# A helical minibinder against a Phytophthora Copia-like domain

The site posed a problem of mixed chemistry: a largely helical surface where leucines and a methionine lay among charged side chains and loops with exposed backbone. A binder had to cover the nonpolar parts without burying polar groups unpaired.

The target was a retrotransposon Copia-like N-terminal domain-containing protein from Phytophthora, possibly just one domain of it. All structures and binding outcomes here were computed, and none was measured.

Target sequence: MTTTSAKKAEVILGSDNYFHWEFAMRMTLARKGLLAHVQVVKDPAEITEAWLLNDMKALGLIAQGVAVEHHIKIRSATSAIMAWNTLRDFYNRTTMHNWVTTTRRLHEFEMDDSVTMAKHLDNFDELIVGLQTLGEPLDEARQHVILLSSLSPEYELICSIVENSKDFTLIEVKEKLLKEYERLDKK

Starting binder, 64 residues: DDDEDADDIILYIQILQNQIEILRDQVEEAEGSGDDDSEEEAARLRRIIKLREKILRKLIRELQ

Modelled complex:
């Protein structure tokens, strides 16, 4: 068997891992002496044959390290730093848009009277995963506050009990909310 | 440099061929304009293309 796959990037840039990919690729480029090719814009008039050959090696490593969905973004790059900055700029625009959208959803997160508690908890989990994907996880205490603050007034008693207790985990809180929904629905 | 196998050299050839194509299109755009600044840009682009073509020929020979 060949060792060709051992030369590929250890982290492949997908849709959700830019930070991890960027760090891993920097380390790969540094190990190969190519880090300057993504840090320094070289004047085209000063490009030597040696610089250009190394620039193509750096671009090749970047290209091998991105999933097919990103290839079109760097297809027109004529230097490694051009490809690098294209990927960074795409990530920055996508992250800014997603951050604005997710922050708005966080501020507006309230229980819809027409949904089950199970659906409301699913919606909460999606919001938390979205924040984790953006690199901004909320600690468990903040998750408790957001979840309890989102509930309709009929849950005030269970919210008071949970808020005044020291040791309920988020999983335990969710279980109590599901049980309270069943109790209220039977009435 | 680390050991480079034939797959790496093929990748570099593909990168160079694509870059040369892009740069030739830019030369055509510069020549179509016809002013002095555009001619200076076309000359600069031609030097960049020549260097890439030299490297491309070297890489093709390495596969043979």
């Amino acid at each position: 068997m060949t060792t060709t796959s051992a030369k590929k990037a250890e982290v492949i840039l997908g849709s959700d891992n830019y930070f991890h990919w960027e760090f891993a690729m920097r380390m790969t480029l540094a190990r190969k002496g190519l880090l300057a090719h993504v840090q320094v814009v070289k004047d085209p008039a000063e490009i030597t044959e040696a610089w250009l050959l190394n620039d193509m090696k750096a671009l090749g490593l970047i290209a091998q390290g991105v999933a097919v969905e990103h290839h079109i973004k760097i297809r027109s790059a004529t230097s490694a730093i051009m490809a690098w900055n294209t990927l960074r700029d795409f990530y920055n625009r996508t992250t800014m848009h997603n951050w604005v959208t997710t922050t708005r959803r966080l501020h507006e997160f309230e229980m819809d009277d027409s949904v089950t508690m199970a659906k409301h908890l699913d919606n909460f989990d999606e919001l938390i995963v979205g924040l984790q994907t953006l690199g901004e996880p909320l600690d468990e205490a903040r998750q408790h506050v957001i979840l309890l603050s989102s509930l309709s007034p009929e849950y005030e008693l269970i919210c008071s009990i949970v808020e005044n207790s020291k040791d309920f985990t988020l999983i335990e809180v969710k279980e109590k909310l599901l049980k309270e929904y069943e109790r209220l629905d039977k009435k | 440099d680390d050991d480079e196998d034939a797959d790496d050299i093929i990748l570099y050839i593909q990168i160079l061929q694509n870059q040369i194509e892009i740069l030739r299109d830019q030369v055509e755009e510069a020549e179509g304009s016809g002013d002095d600044d555009s001619e200076e840009e076309a000359a600069r682009l031609r030097r960049i293309i020549k260097l890439r073509e030299k490297i491309l020929r070297k890489l093709i020979r390495e596969l043979q």

The binder had an acidic N-terminal loop and two helices. Helix 1 lay along target Met56, Leu59 and Gly60 and reached the loop from Arg75 to Thr78, while helix 2 faced target Ile47, Glu49 and Leu52. Each mutant was compared with its parent, the best design up to that point.

## The N-terminal loop and the helix flanks

The predicted verdict on E28A was unchanged binding. Neither glutamate nor alanine at this helix 1 position made steady contact with the target, so removing the charge cost no direct interaction. The starting design remained the parent.

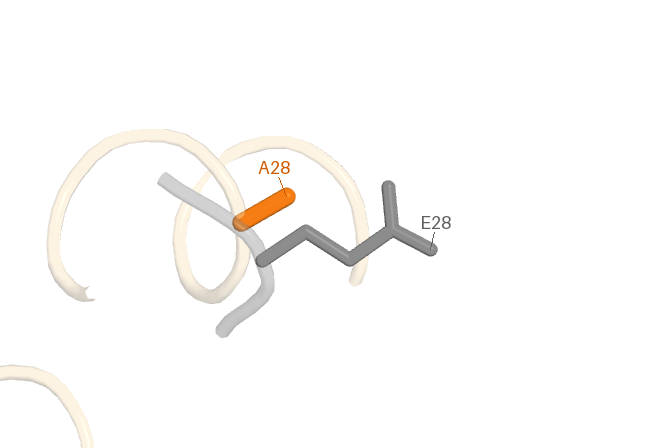
E28A, with no target residue near enough to draw; close-ups show the old side chain in gray, the new one in orange and target residues in blue. Here and below, any dashes link polar atoms that lie close in one sampled model; the text follows the consensus of the predictions, so the two can differ.

The model said D7E left binding intact. The longer acid, early in helix 1, found no lasting partner, just as aspartate had found none. Binder Asp3 lost its hydrogen bond to the backbone of target Lys7 at no evident cost, and the mutation was not kept.

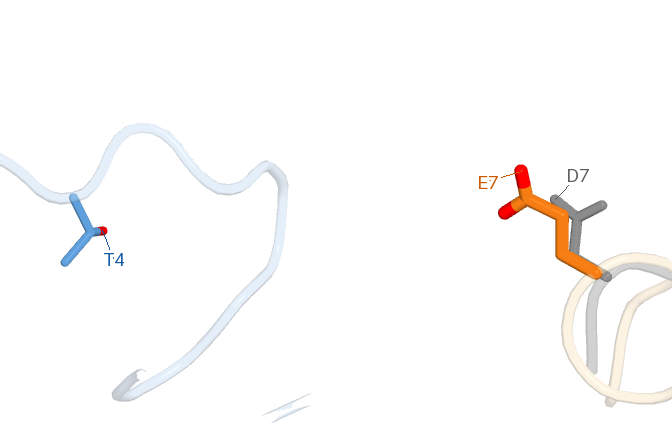
D7E, shown with target Thr4.

With D2E, binding held steady, per the model. In the binder's loop, Asp2 had formed a salt bridge with target Lys32, which glutamate did not maintain. The Asp3 hydrogen bond also went, while binder Ile15 gained contact with target Met56. The parent stayed.

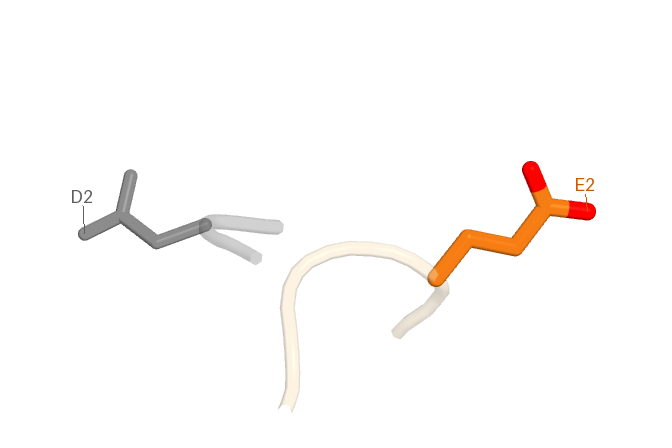
D2E, with the old binder laid onto the new pose and no target residue near enough to draw.

K54V appeared inconsequential for predicted binding. Lys54 on helix 2 had rested against target Glu49 and paired with its charge, whereas valine only grazed it. Binder Asp3 and Asp8 let go of target Lys7, and Ile15 again met target Met56. The Lys54 salt bridge seemed dispensable, perhaps because binder Lys58 served the same glutamate. Valine was not adopted.

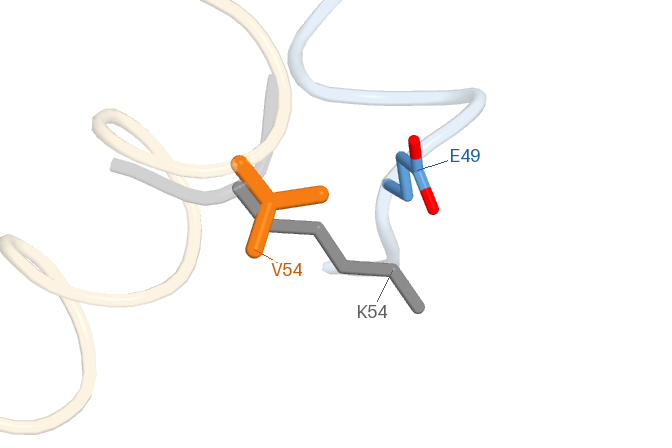
K54V, shown with target Glu49.

When D1M was made, expected binding was comparable. The terminal aspartate's salt bridge to target Lys57 disappeared, and methionine found no steady contact, although binder Ile15 picked up target Met56. An exposed ion pair at a mobile chain end is often worth little, which may explain the tie. The parent was unchanged.

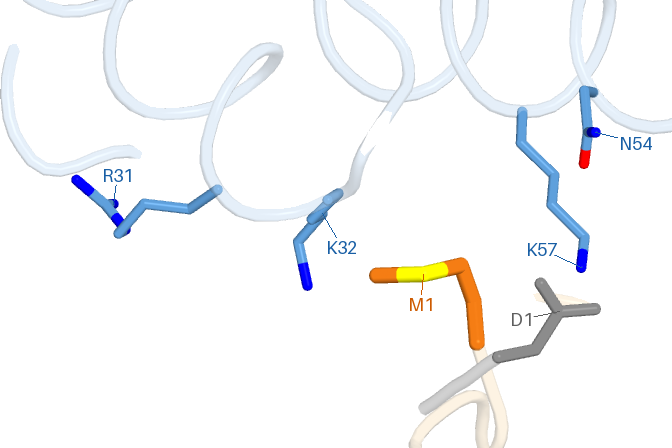
D1M, shown with target Arg31, Lys32, Asn54 and Lys57.

## Helix 2 and the loop near target Lys57

The predicted verdict on R44Q was improved binding. Arg44 on helix 2 had no steady target contact, and glutamine only brushed target Pro44. The gains lay elsewhere: binder Arg47 formed hydrogen bonds to the backbone of target Pro44 and Ile47, and binder Leu23 settled against target Thr78, while binder Leu51 left target Glu49. Removing a positive charge one turn from Arg47 may have freed that arginine to reach the backbone. This mutant became the parent.

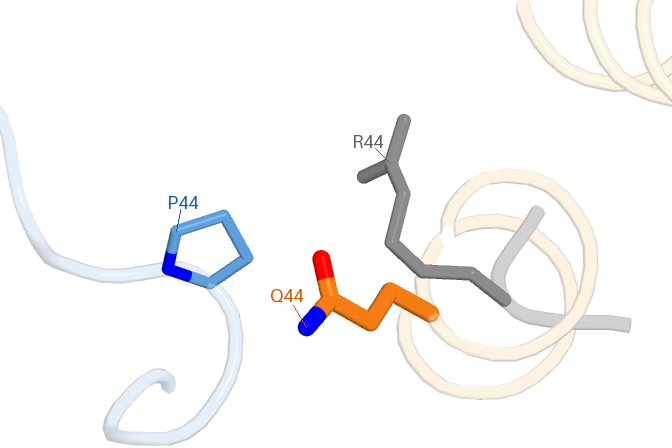
R44Q, shown with target Pro44.

The model said E4F left binding about as it was. Glu4 in the binder's loop had formed a salt bridge with target Lys57, and phenylalanine lay against that lysine instead. Binder Asp8 lost its pairing with target Lys7. Lysine offers a hydrocarbon stem as well as a charge, so one interaction plausibly replaced the other. Glu4 was retained.

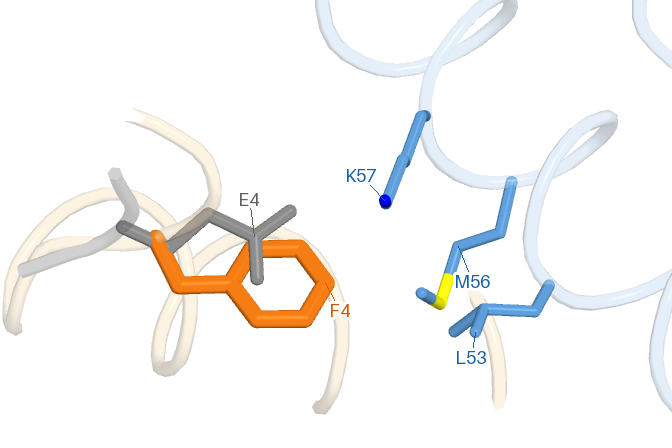
E4F, shown with target Leu53, Met56 and Lys57.

With K58I, binding dropped, per the model. Lys58 on helix 2 had paired with target Glu49, but the short, uncharged isoleucine made no steady contact. Binder Leu11 also came away from target Gly60. Set beside K54V, this suggested that Lys58 was the more important partner for the glutamate, and it stayed.

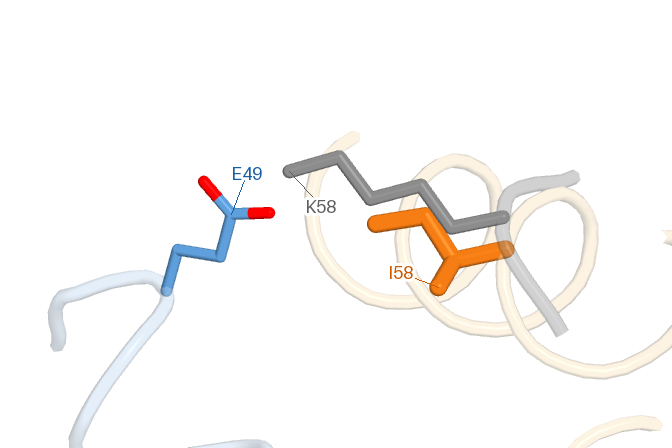
K58I, shown with target Glu49.

R47M appeared detrimental to predicted binding. Arginine had been hydrogen-bonded to the backbone of target Pro44 and Ile47. Methionine, which has no side-chain donor for backbone carbonyls, held no lasting contact. Binder Leu51 regained target Glu49, but Ile55 lost target Leu53. The mutation was rejected, and the result supported the idea that R44Q had helped through Arg47.

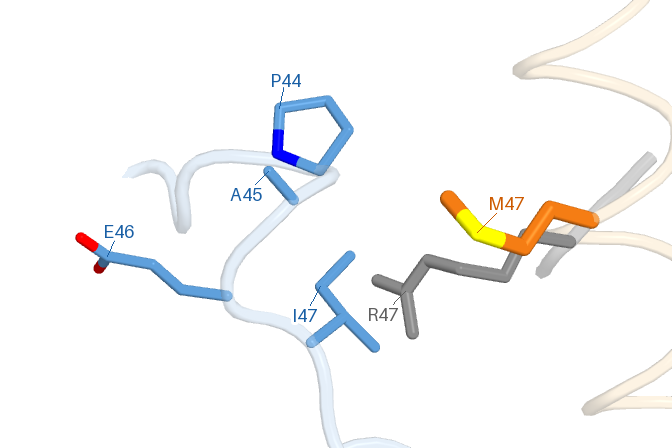
R47M, shown with target Pro44, Ala45, Glu46 and Ile47.

When L51F was made, expected binding was poorer. Leu51 on helix 2 had sat against target Ile47, Thr48 and Leu52, and phenylalanine kept these and added Glu49. Binder Ile48 gained contact with target Pro44, Lys58 with target Glu49, and Gln19 hydrogen-bonded to the target's Thr78 backbone. However, helix 1 lost the packing of Leu11 on target Gly60 and Gln64 and of Leu23 on target Thr78. The larger ring probably shifted the binder, helping helix 2 at the expense of helix 1. Leucine was kept.

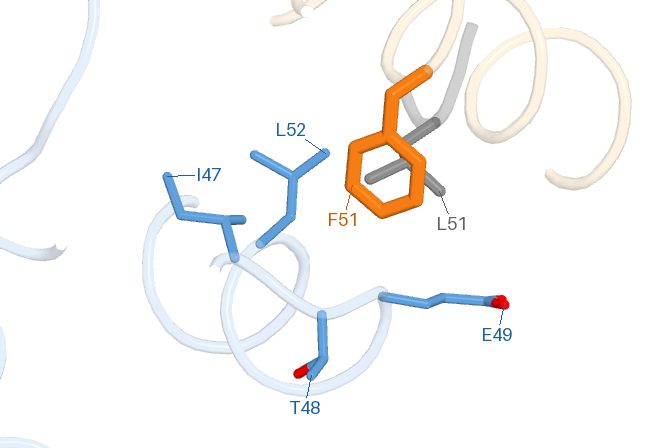
L51F, shown with target Ile47, Thr48, Glu49 and Leu52.

## The acidic N-terminus

The predicted verdict on D5W was reduced binding. In the parent, binder Asp5 lay against target Lys7 and formed a salt bridge with it, while tryptophan made no steady contact. The bridges from binder Glu4 to target Lys57 and from Asp8 to target Lys7 vanished too. A bulky, neutral ring seemed to unsettle the whole acidic stretch, and it was not carried forward.

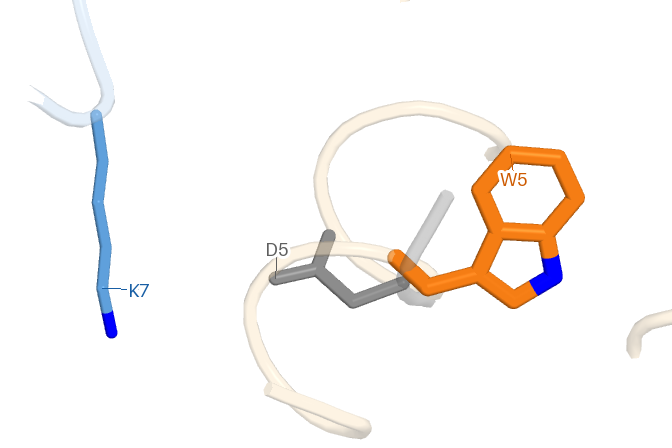
D5W, shown with target Lys7.

The model said D1N left binding intact. In this parent, binder Asp1 no longer had a steady partner, and the neutral amide had none either. Binder Gln19 lost a hydrogen bond to the backbone of target Ala77 without apparent penalty. The parent stood.

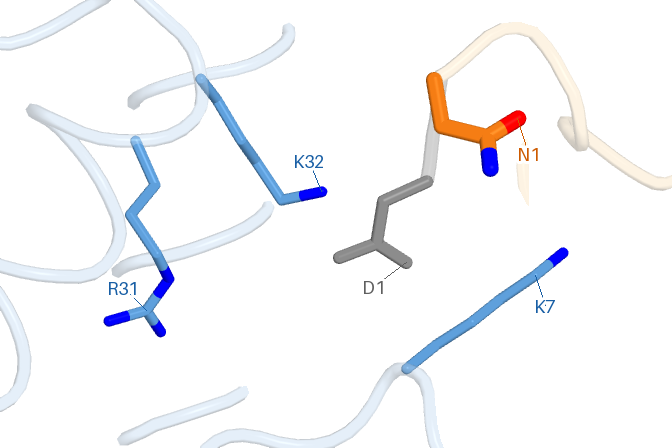
D1N, shown with target Lys7, Arg31 and Lys32.

With D1S, binding held steady, per the model. Serine, like aspartate, stayed free of the target, and other contacts were unaffected. Methionine, asparagine and serine had all tied with aspartate, suggesting that position 1 contributed little. Asp1 remained.

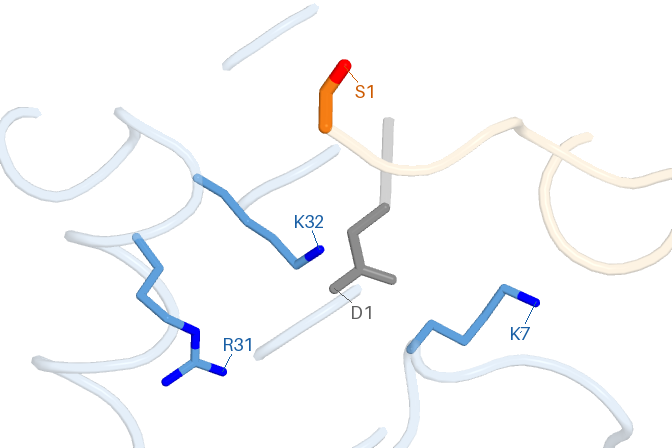
D1S, shown with target Lys7, Arg31 and Lys32.

## Helix 2 and the far end of helix 1

Q44Y appeared detrimental to predicted binding. Tyrosine pressed against target Pro44, which glutamine had only brushed, but binder Arg47 lost its hydrogen bond to the target's Ile47 backbone. With either arginine or tyrosine at position 44, that bond was absent, so a more modest side chain seemed to suit Arg47 best. Gln44 was kept.

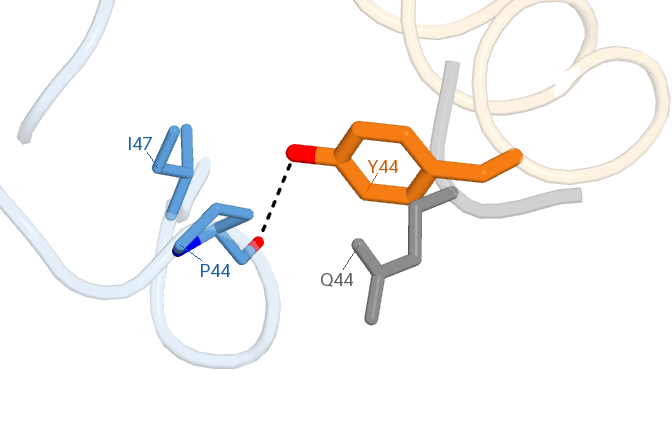
Q44Y, shown with target Pro44 and Ile47.

When R52K was made, expected binding was far better. Arg52 on helix 2 had lain against target Leu52 and hydrogen-bonded to the backbone of target Thr78. Lysine kept the leucine contact but not the hydrogen bond, and binder Leu51 lost touch with target Ile47. These losses did not explain the gain, though the slimmer lysine may have fitted more easily between the target's helix and loop. This mutant became the parent.

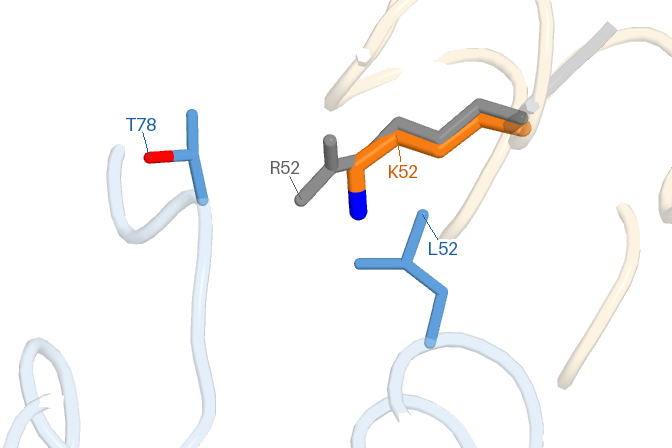
R52K, shown with target Leu52 and Thr78.

The predicted verdict on S33D was unchanged binding. At the far end of helix 1, neither serine nor aspartate engaged the target, so the added charge had no partner there. It was not adopted.

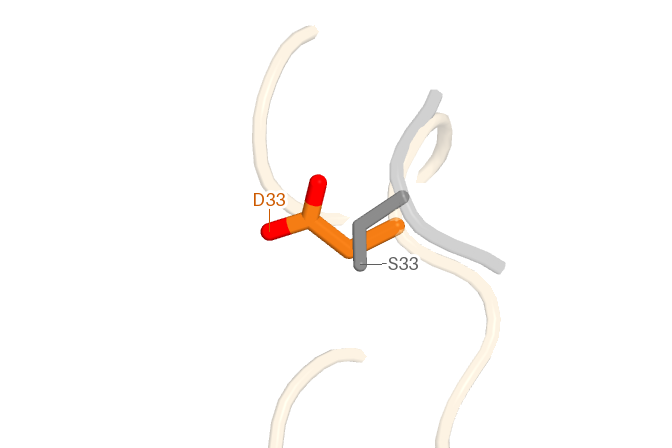
S33D, with no target residue near enough to draw.

The model said K54R left binding much the same. Arginine on helix 2 kept the salt bridge to target Glu49 but not lysine's close packing against it. Since valine had also tied in an earlier parent, the position seemed tolerant. Lys54 stayed.

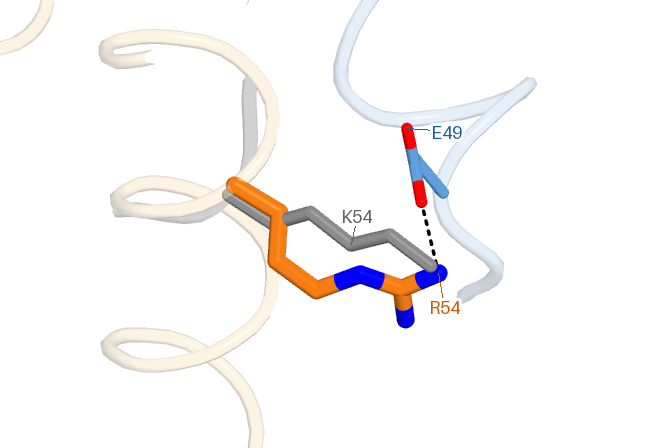
K54R, shown with target Glu49.

## The interface as a whole

The best design carried R44Q and R52K. Its interface was modelled with confidence, and its predicted binding was far better than that of the starting design.

Final binder: DDDEDADDIILYIQILQNQIEILRDQVEEAEGSGDDDSEEEAAQLRRIIKLKEKILRKLIRELQ

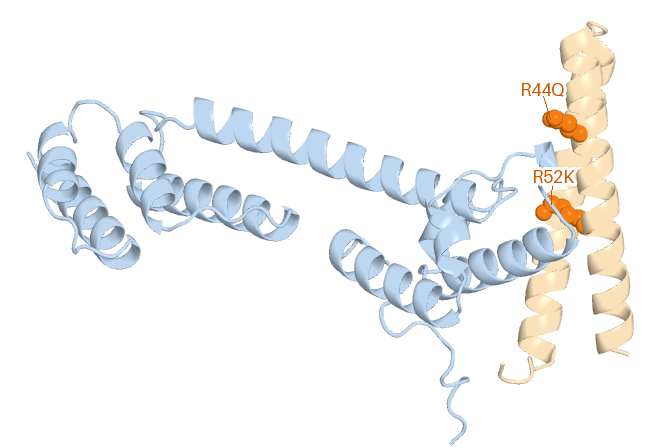
The final complex, with the target in pale blue, the binder in pale orange and side chains that differ from the start as orange spheres.

The predictions favored a nonpolar core edged with well-placed polar groups. On binder helix 1, Leu11, Tyr12, Ile15 and Leu16 covered the target from Met56 to Gln64. Asn18 and Gln19 hydrogen-bonded to the backbone of the target's Arg75 to Thr78 loop, against which Ile22 and Leu23 packed. On helix 2, Ile48, Leu51, Ile55 and Leu59 covered the stretch from target Ile47 to Met56. Of these binder residues only Leu51 was mutated, so the roles of the others rested on modelled contacts alone.

Among the tested binder positions, the predictions favored arginine at 47 for the target's backbone, glutamine beside it at 44, leucine at 51, lysine over arginine at 52, a positive charge at 58 for target Glu49, and an acid at 5 for target Lys7. Positions 1, 2, 4, 7, 28, 33 and 54 tolerated the changes tried. They argued against replacing the polar partners at 5, 47 and 58 with hydrophobic side chains, and against aromatic rings at 44 and 51, where added local packing came with lost contacts elsewhere.